Side chains at the interface of a minibinder and Skp

The binder covers a long, almost entirely helical surface of the outer membrane chaperone Skp (OmpH) from Sutterellaceae, where charged and polar side chains mix with nonpolar ones. It is a helical minibinder of 77 residues.

The target sequence is: MLKKLALASVLSLAMMAQSALADTKIGVVNPDRILRESAAAQSAQVKLEKEFASREKSLSVSAKALKADVEKYQKRASKMSNTERMAEERKLADRERSLQRRERELREDLNRRRNEELQSILMRSNEIIRDIARKGKYDLIVQEAVYVGPNVDITDQVIKALGK

The starting binder sequence is: MLSAARVISIMKIQVAILRWSRPGGPGARRRLEEARELAEELREEYADDRRLRADAEDLIRDIDELLDRIDEAEAAA

The two are predicted to dock like this:
């Protein structure tokens, strides 16, 4: 009787120890949702719109004006001398090259700034994910899975924390 | 021809600025509607230019997707 109770107590402690050592906690996060749904992403969008508004507007006005002047030239070209046509074509070509350069610069700056804002949001997200993982004792957080159970997705927690 | 392609190309930048996460800022709807009207005019004007027509159609599709997102966001508010 006494030896059987002692043996059962040892087995119970061993089973509890094994169970604690066998637990692995995995979380899943969806970066695309973070970038689409967070207040940080909304704020970055508004910042980029404000940052590029003047340059985009100036470029748009210049392009519309050039298109109108090309159409005007096309309508009058048959009534112009060769010297007048050459001068006008050179002037229009110079404006087109200037617009092409300005457009390329704007596109490059926009891409760079978007990548900077994306990187900033992802760095902040990674800090939040690590904090969630420490507090919730997660062993691994993955970004893609074939199946996601109801209690492993932490995306909403991250989105909520980015809004604060 | 090149000038029309330039206008479409610059309008694609305007759309890219607005597309990133969600349409934001005051006047985004108005700007997209104005861009759509111009893209429609260019599609009709250059209907015989296969490349320009296709570019204008792509732009219209992109604008319509953003306008739908604005409608969804306003309905949720």
């Amino acid at each position: 009787m006494l030896k059987k109770l002692a043996l059962a107590s040892v087995l119970s402690l061993a089973m509890m120890a094994q169970s604690a050592l066998a637990d692995t906690k995995i979380g899943v996060v969806n970066p695309d949702r973070i970038l689409r749904e967070s207040a940080a992403a909304q704020s970055a969008q508004v910042k980029l719109e404000k940052e590029f508004a003047s340059r985009e507007k100036s470029l748009s006005v210049s392009a519309k004006a050039l298109k109108a002047d090309v159409e005007k030239y096309q309508k009058r070209a048959s009534k112009m001398s060769n010297t007048e046509r050459m001068a006008e074509e050179r002037k229009l070509a110079d404006r087109e090259r200037s617009l092409q350069r300005r457009e390329r610069e704007l596109r490059e700056d926009l891409n760079r700034r978007r990548n900077e804002e994306l990187q900033s949001i992802l760095m902040r997200s990674n800090e939040i994910i690590r904090d969630i993982a420490r507090k919730g004792k997660y062993d691994l957080i993955v970004q893609e899975a074939v199946y996601v159970g109801p209690n492993v997705d932490i995306t909403d927690q991250v989105i909520k924390a980015l809004g604060k | 021809m090149l000038s029309a392609a330039r206008v479409i190309s610059i309008m694609k930048i305007q759309v890219a600025i607005l597309r990133w996460s969600r349409p934001g800022g005051p006047g985004a709807r108005r700007r997209l509607e104005e861009a759509r009207e111009l893209a429609e005019e260019l599609r009709e004007e250059y209907a015989d230019d296969r490349r320009l027509r296709a570019d204008a159609e792509d732009l219209i599709r992109d604008i319509d997707e953003l306008l739908d997102r604005i409608d969804e966001a306003e309905a949720a508010a």

Every structure and every effect on binding described here is computed rather than measured. Each mutant is built on and compared with the reference, the best design so far, which at first is the starting binder.

Would L42A be considered an affinity-maturing change? No, it sharply erodes predicted affinity. L42, in the binder's second helix, rests against target K67, and with alanine there the model finds no reliable bound arrangement. A methyl group is probably too small to cover the lysine's hydrocarbon stem or to support the binder's own packing.

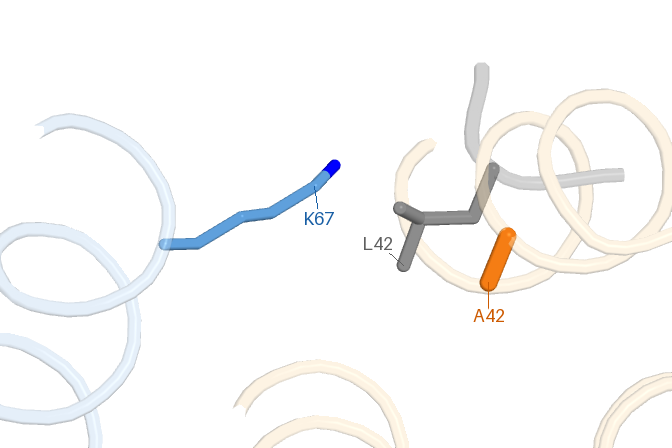
L42A is shown beside target K67, with the old side chain gray, the new one orange and the target residue blue. The close-ups each come from a single predicted structure, whose polar contacts are dashed; only those that persist from model to model count as bonds in the text.

Is I13F an upgrade over the reference for binding? No, it is predicted to be a large downgrade. I13, in the binder's first helix, fits against target E103, L106 and R107, whereas the mutant cannot be placed with confidence. Phenylalanine is also nonpolar, so its larger, rigid ring is the likely problem.

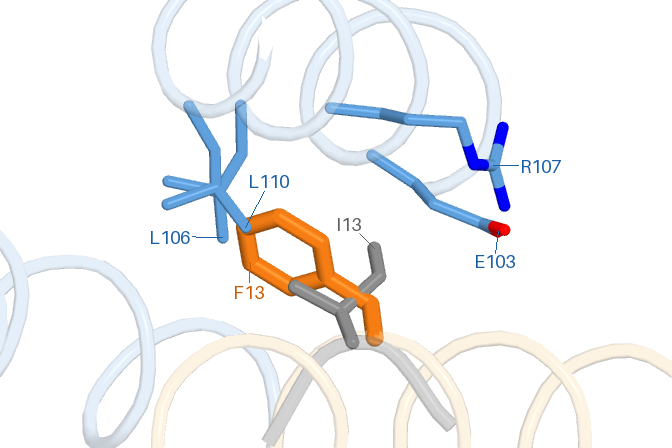
I13F is overlaid on the reference pose near target E103, L106, R107 and L110.

What does R6Q do to binding? It greatly impairs modelled binding. From the first helix, binder R6 forms salt bridges with target E96 and E103 and lies along L99 and Q100. The mutant has no dependable pose. Glutamine is shorter and uncharged, and this reference may have too little grip elsewhere to spare those contacts.

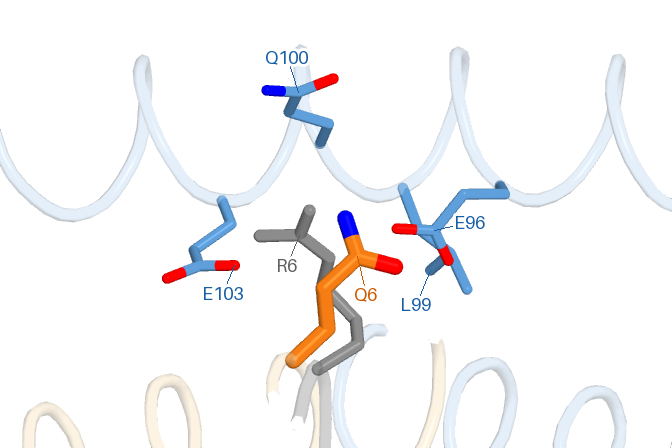
R6Q is overlaid on the reference pose near target E96, L99, Q100 and E103.

Could V7F give the binder a tighter hold on the target? No, the expected hold is far looser. V7 sits in the first helix against target A63 and K67, and the mutant does not dock convincingly. The helices plausibly run too close here to admit an aromatic ring.

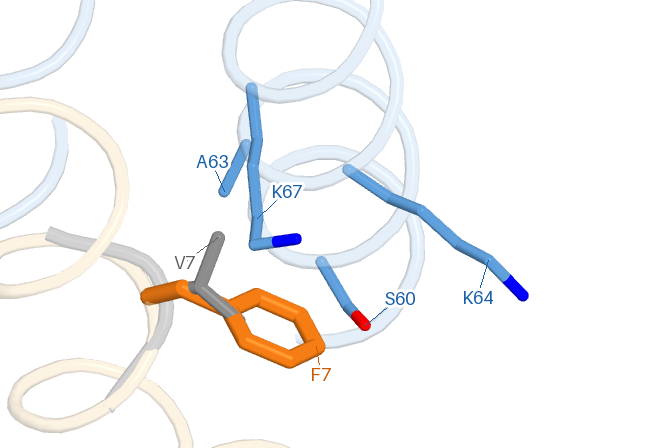
V7F is shown with target S60, A63, K64 and K67.

Is S9K harmful or helpful to the complex? It is predicted to be very harmful. The first helix's S9 hydrogen bonds to target E103 and R107, while lysine leaves the binder's placement uncertain. Although it could pair with the glutamate, it probably crowds the site and brings positive charge too near the arginine.

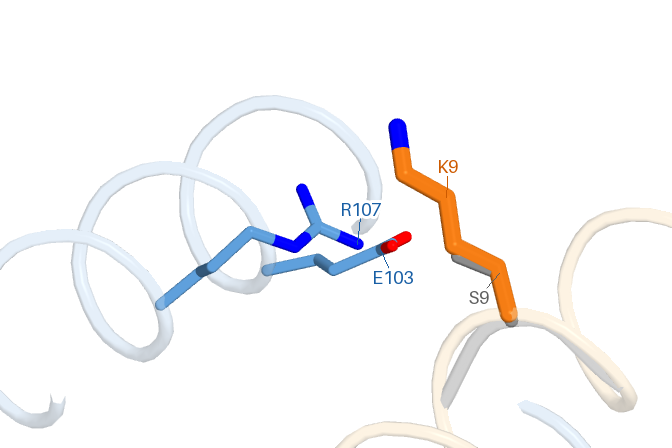
S9K is overlaid on the reference pose near target E103 and R107.

Would I10L mature affinity? No, computed affinity falls steeply. Binder I10, in the first helix, nestles against target L59, S60 and E103, and no trustworthy complex emerges with leucine. The two side chains have the same size but branch at different carbons, which suggests that exact shape matters here.

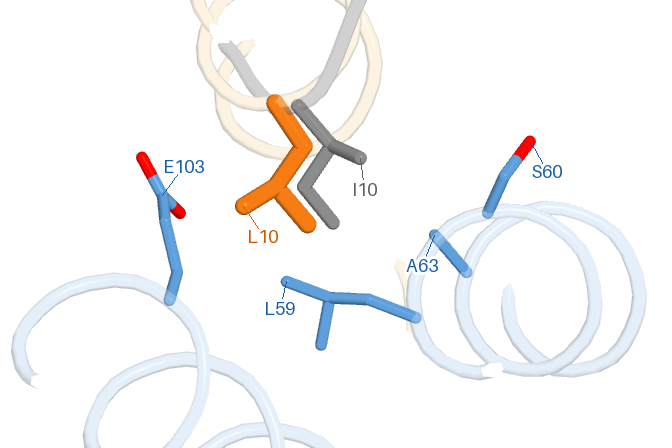
I10L is overlaid on the reference pose near target L59, S60, A63 and E103.

Is I13H an upgrade over the reference? No, it is a severe downgrade in predicted binding. The isoleucine's fit against target E103, L106 and R107 again gives way to an unresolved pose. A polar ring fares as badly as a nonpolar one, so the site seems to prefer a branched aliphatic group.

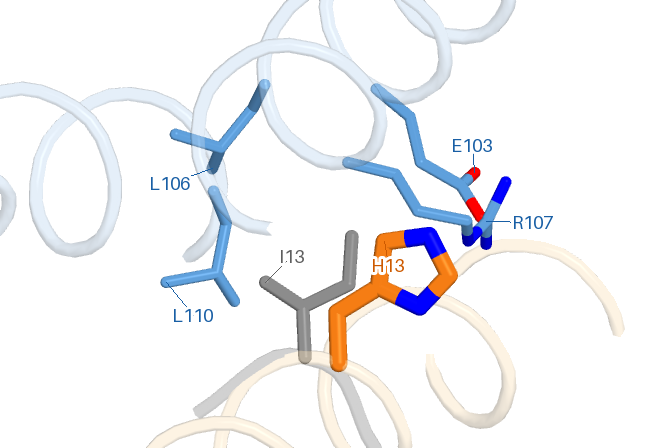
I13H is overlaid on the reference pose near target E103, L106, R107 and L110.

How does R22H affect binding? It impairs predicted binding. R22, in the loop after the binder's first helix, grazes target R36, E37, Q42 and Q45. Histidine brushes only R36, and binder W20 also loses contact with target I121. Arginine's reach may help to seat the loop.

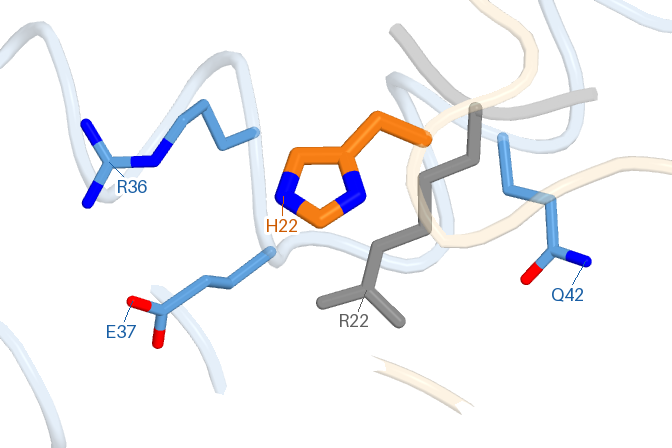
R22H is shown with target R36, E37 and Q42.

Could L42F tighten the binder's hold? No, the modelled hold stays similar. Phenylalanine leans on target K67 as leucine does. Taken with L42A, this suggests that the position needs nonpolar bulk but tolerates different shapes. The starting binder remains the reference.

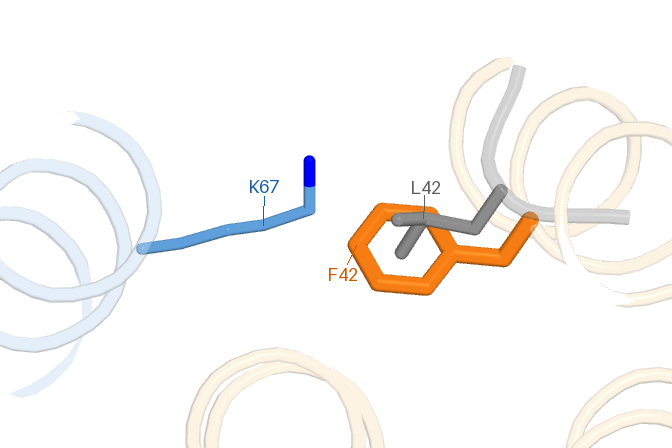
L42F is shown with target K67.

Is S21F harmful or helpful to the complex? It is helpful, according to the prediction. In the binder's loop, S21 touches target A41 and makes a backbone hydrogen bond with Q45. Phenylalanine keeps both and extends to target A44, E117, L118 and I121. Binder W20 gives up I121, while binder S9 gains a backbone hydrogen bond with target R107. The ring probably helps by burying a largely nonpolar patch beyond serine's reach. S21F is carried forward in the reference.

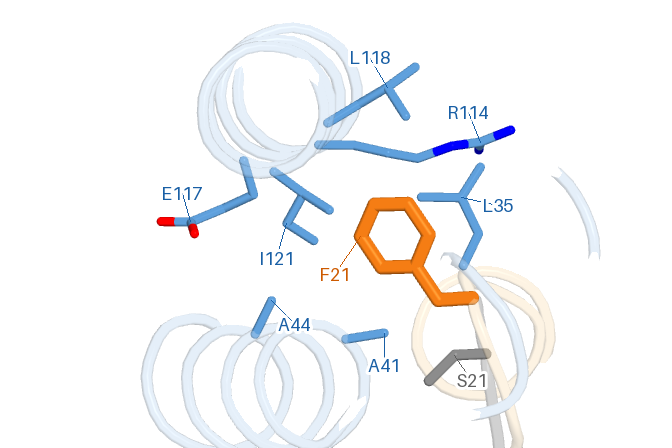
S21F is shown with target L35, A41, A44, R114, E117, L118 and I121.

Would R22W count as an affinity-maturing change? No, it erodes predicted affinity. In this reference, binder R22 lies against target R36 and Q42, hydrogen bonding to Q42 and to the backbone of R36. Tryptophan merely skims target Q45, and the binder shifts. Its A4 and L18 lose contact with target K67 and E49 respectively, and its S9 loses the backbone bond with R107. A rigid ring apparently cannot replace a long, flexible hydrogen bond donor.

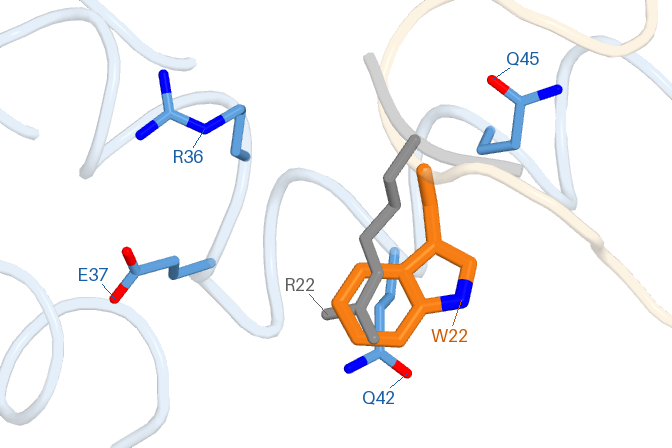
R22W is shown with target R36, E37, Q42 and Q45.

Is D62E an upgrade for binding? No, it is predicted to be a sideways move, and it is not kept. Neither acid makes lasting contact with the target from this position in the binder's third helix, so an extra methylene presumably changes little.

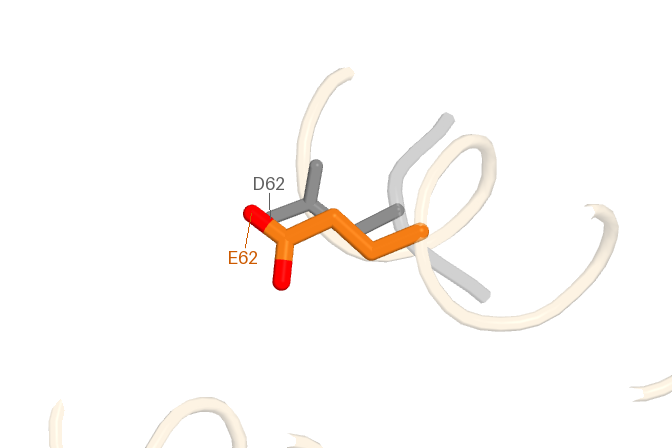
D62E is shown with no target residue near enough to draw.

What does R6E do to binding? It drastically impairs computed binding, leaving no reliable pose. Arginine pairs with target E96 and E103, so glutamate would be expected to turn attraction into repulsion.

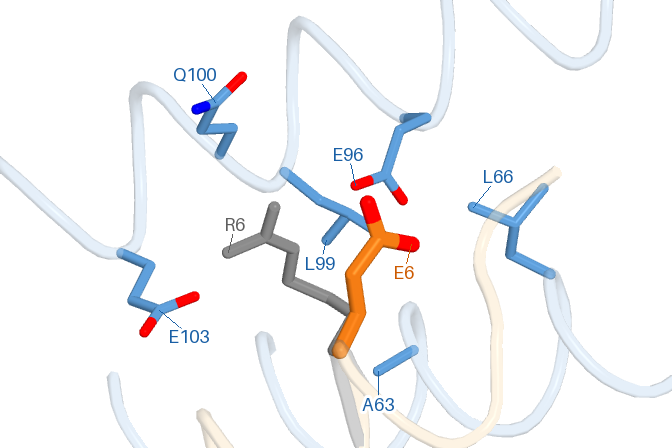
R6E is overlaid on the reference pose near target E96, L99, Q100 and E103.

Could R19G give the binder a tighter hold? Yes, the predicted hold is tighter. Binder R19, in the loop, has no stable partner on the target, and glycine only brushes Q45. Next door, binder L18 gains a backbone hydrogen bond with Q45, although binder A4 loses contact with target K67 and binder Y46 loses a hydrogen bond to target E71. Glycine's backbone freedom may let the loop settle more comfortably. The reference now carries S21F and R19G.

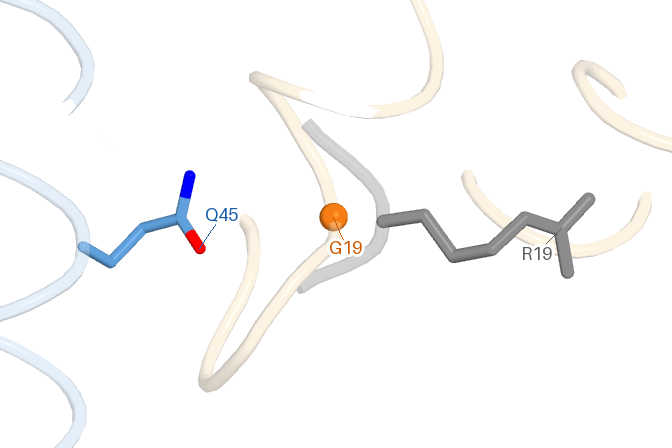
R19G is shown with target Q45.

Is R6E harmful or helpful when made on this reference? It is harmful to the modelled complex, though less dramatically than before. The salt bridges disappear, and the glutamate sits near the like charges of target E96 and E103. It still lies against L99 and Q100 and adds a hydrogen bond to Q100, while binder I10 picks up L99. A better seated loop may keep the binder in place despite the repulsion.

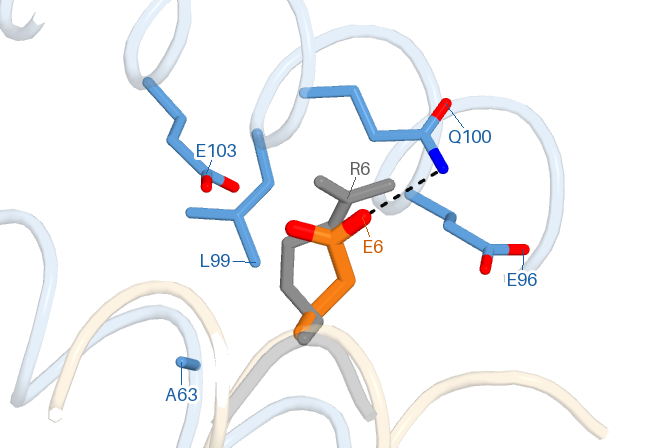
R6E is shown with target A63, E96, L99, Q100 and E103.

Would A35Y be considered affinity-maturing? Yes, it matures predicted affinity. A35, in the binder's second helix, makes no consistent contact with the target, and tyrosine just reaches target E56. Meanwhile binder Q14 gains a hydrogen bond to E56. The ring may steady Q14 or the binder's fold, since its own light contact hardly explains the gain. A35Y joins S21F and R19G in the reference.

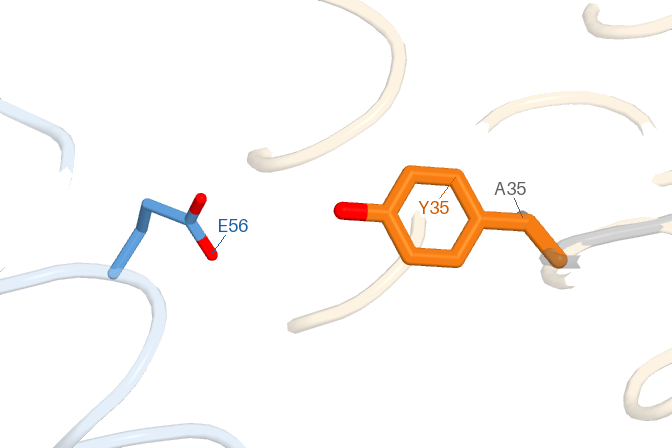
A35Y is shown with target E56.

Is R6N an upgrade over the reference? No, for predicted binding it is a sideways move, and arginine stays. Asparagine trades the salt bridges for hydrogen bonds to target E96 and Q100 and still touches L99. Binder S3 gains contact with target V70, and binder I10 with L99. These contacts may make up for the lost charge. R6Q is tested on a weaker reference, so the contrast need not mean that asparagine suits the site better than glutamine.

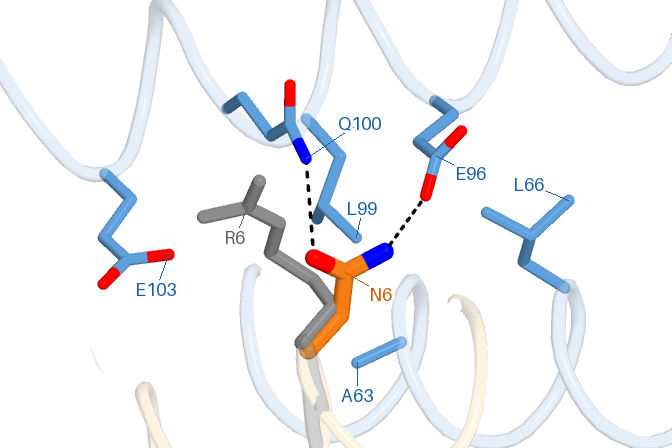
R6N is shown with target E96, L99, Q100 and E103.

The best design overall combines R19G, S21F and A35Y. It has a confidently modelled interface and is predicted to bind far better than the starting binder.

Its sequence is: MLSAARVISIMKIQVAILGWFRPGGPGARRRLEEYRELAEELREEYADDRRLRADAEDLIRDIDELLDRIDEAEAAA

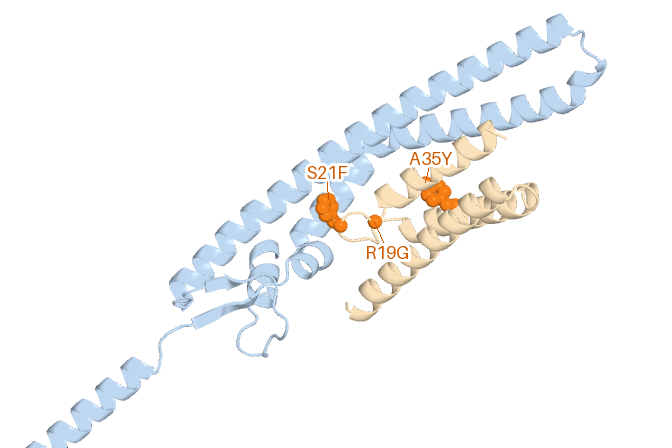
The whole final complex is shown with the target pale blue, the binder pale orange and the side chains that differ from the start as orange spheres.

Against this target, the predictions favor a closely fitted first helix. Binder V7, I10 and I13 supply compact, branched nonpolar side chains, while S9 hydrogen bonds to target E103 and R107, and Q14 to target E56 and S60. Binder position 6 faces an acidic patch and suits arginine, although asparagine does about as well in the best design.

In the binder's loop, they favor glycine at 19, an aromatic ring at 21 to cover target A44, L118 and I121, and arginine at 22 to reach target Q42 and the nearby backbone. Binder I17, L18, W20 and F21 combine nonpolar packing with backbone hydrogen bonds to target Q45. The second helix does best with tyrosine at 35 and a bulky nonpolar residue at 42 against target K67.

The predictions argue against rings at binder positions 7, 13 and 22, lysine at 9, leucine at 10, alanine at 42 and negative charge at 6. Glutamine at 6 is also costly, at least in the starting binder.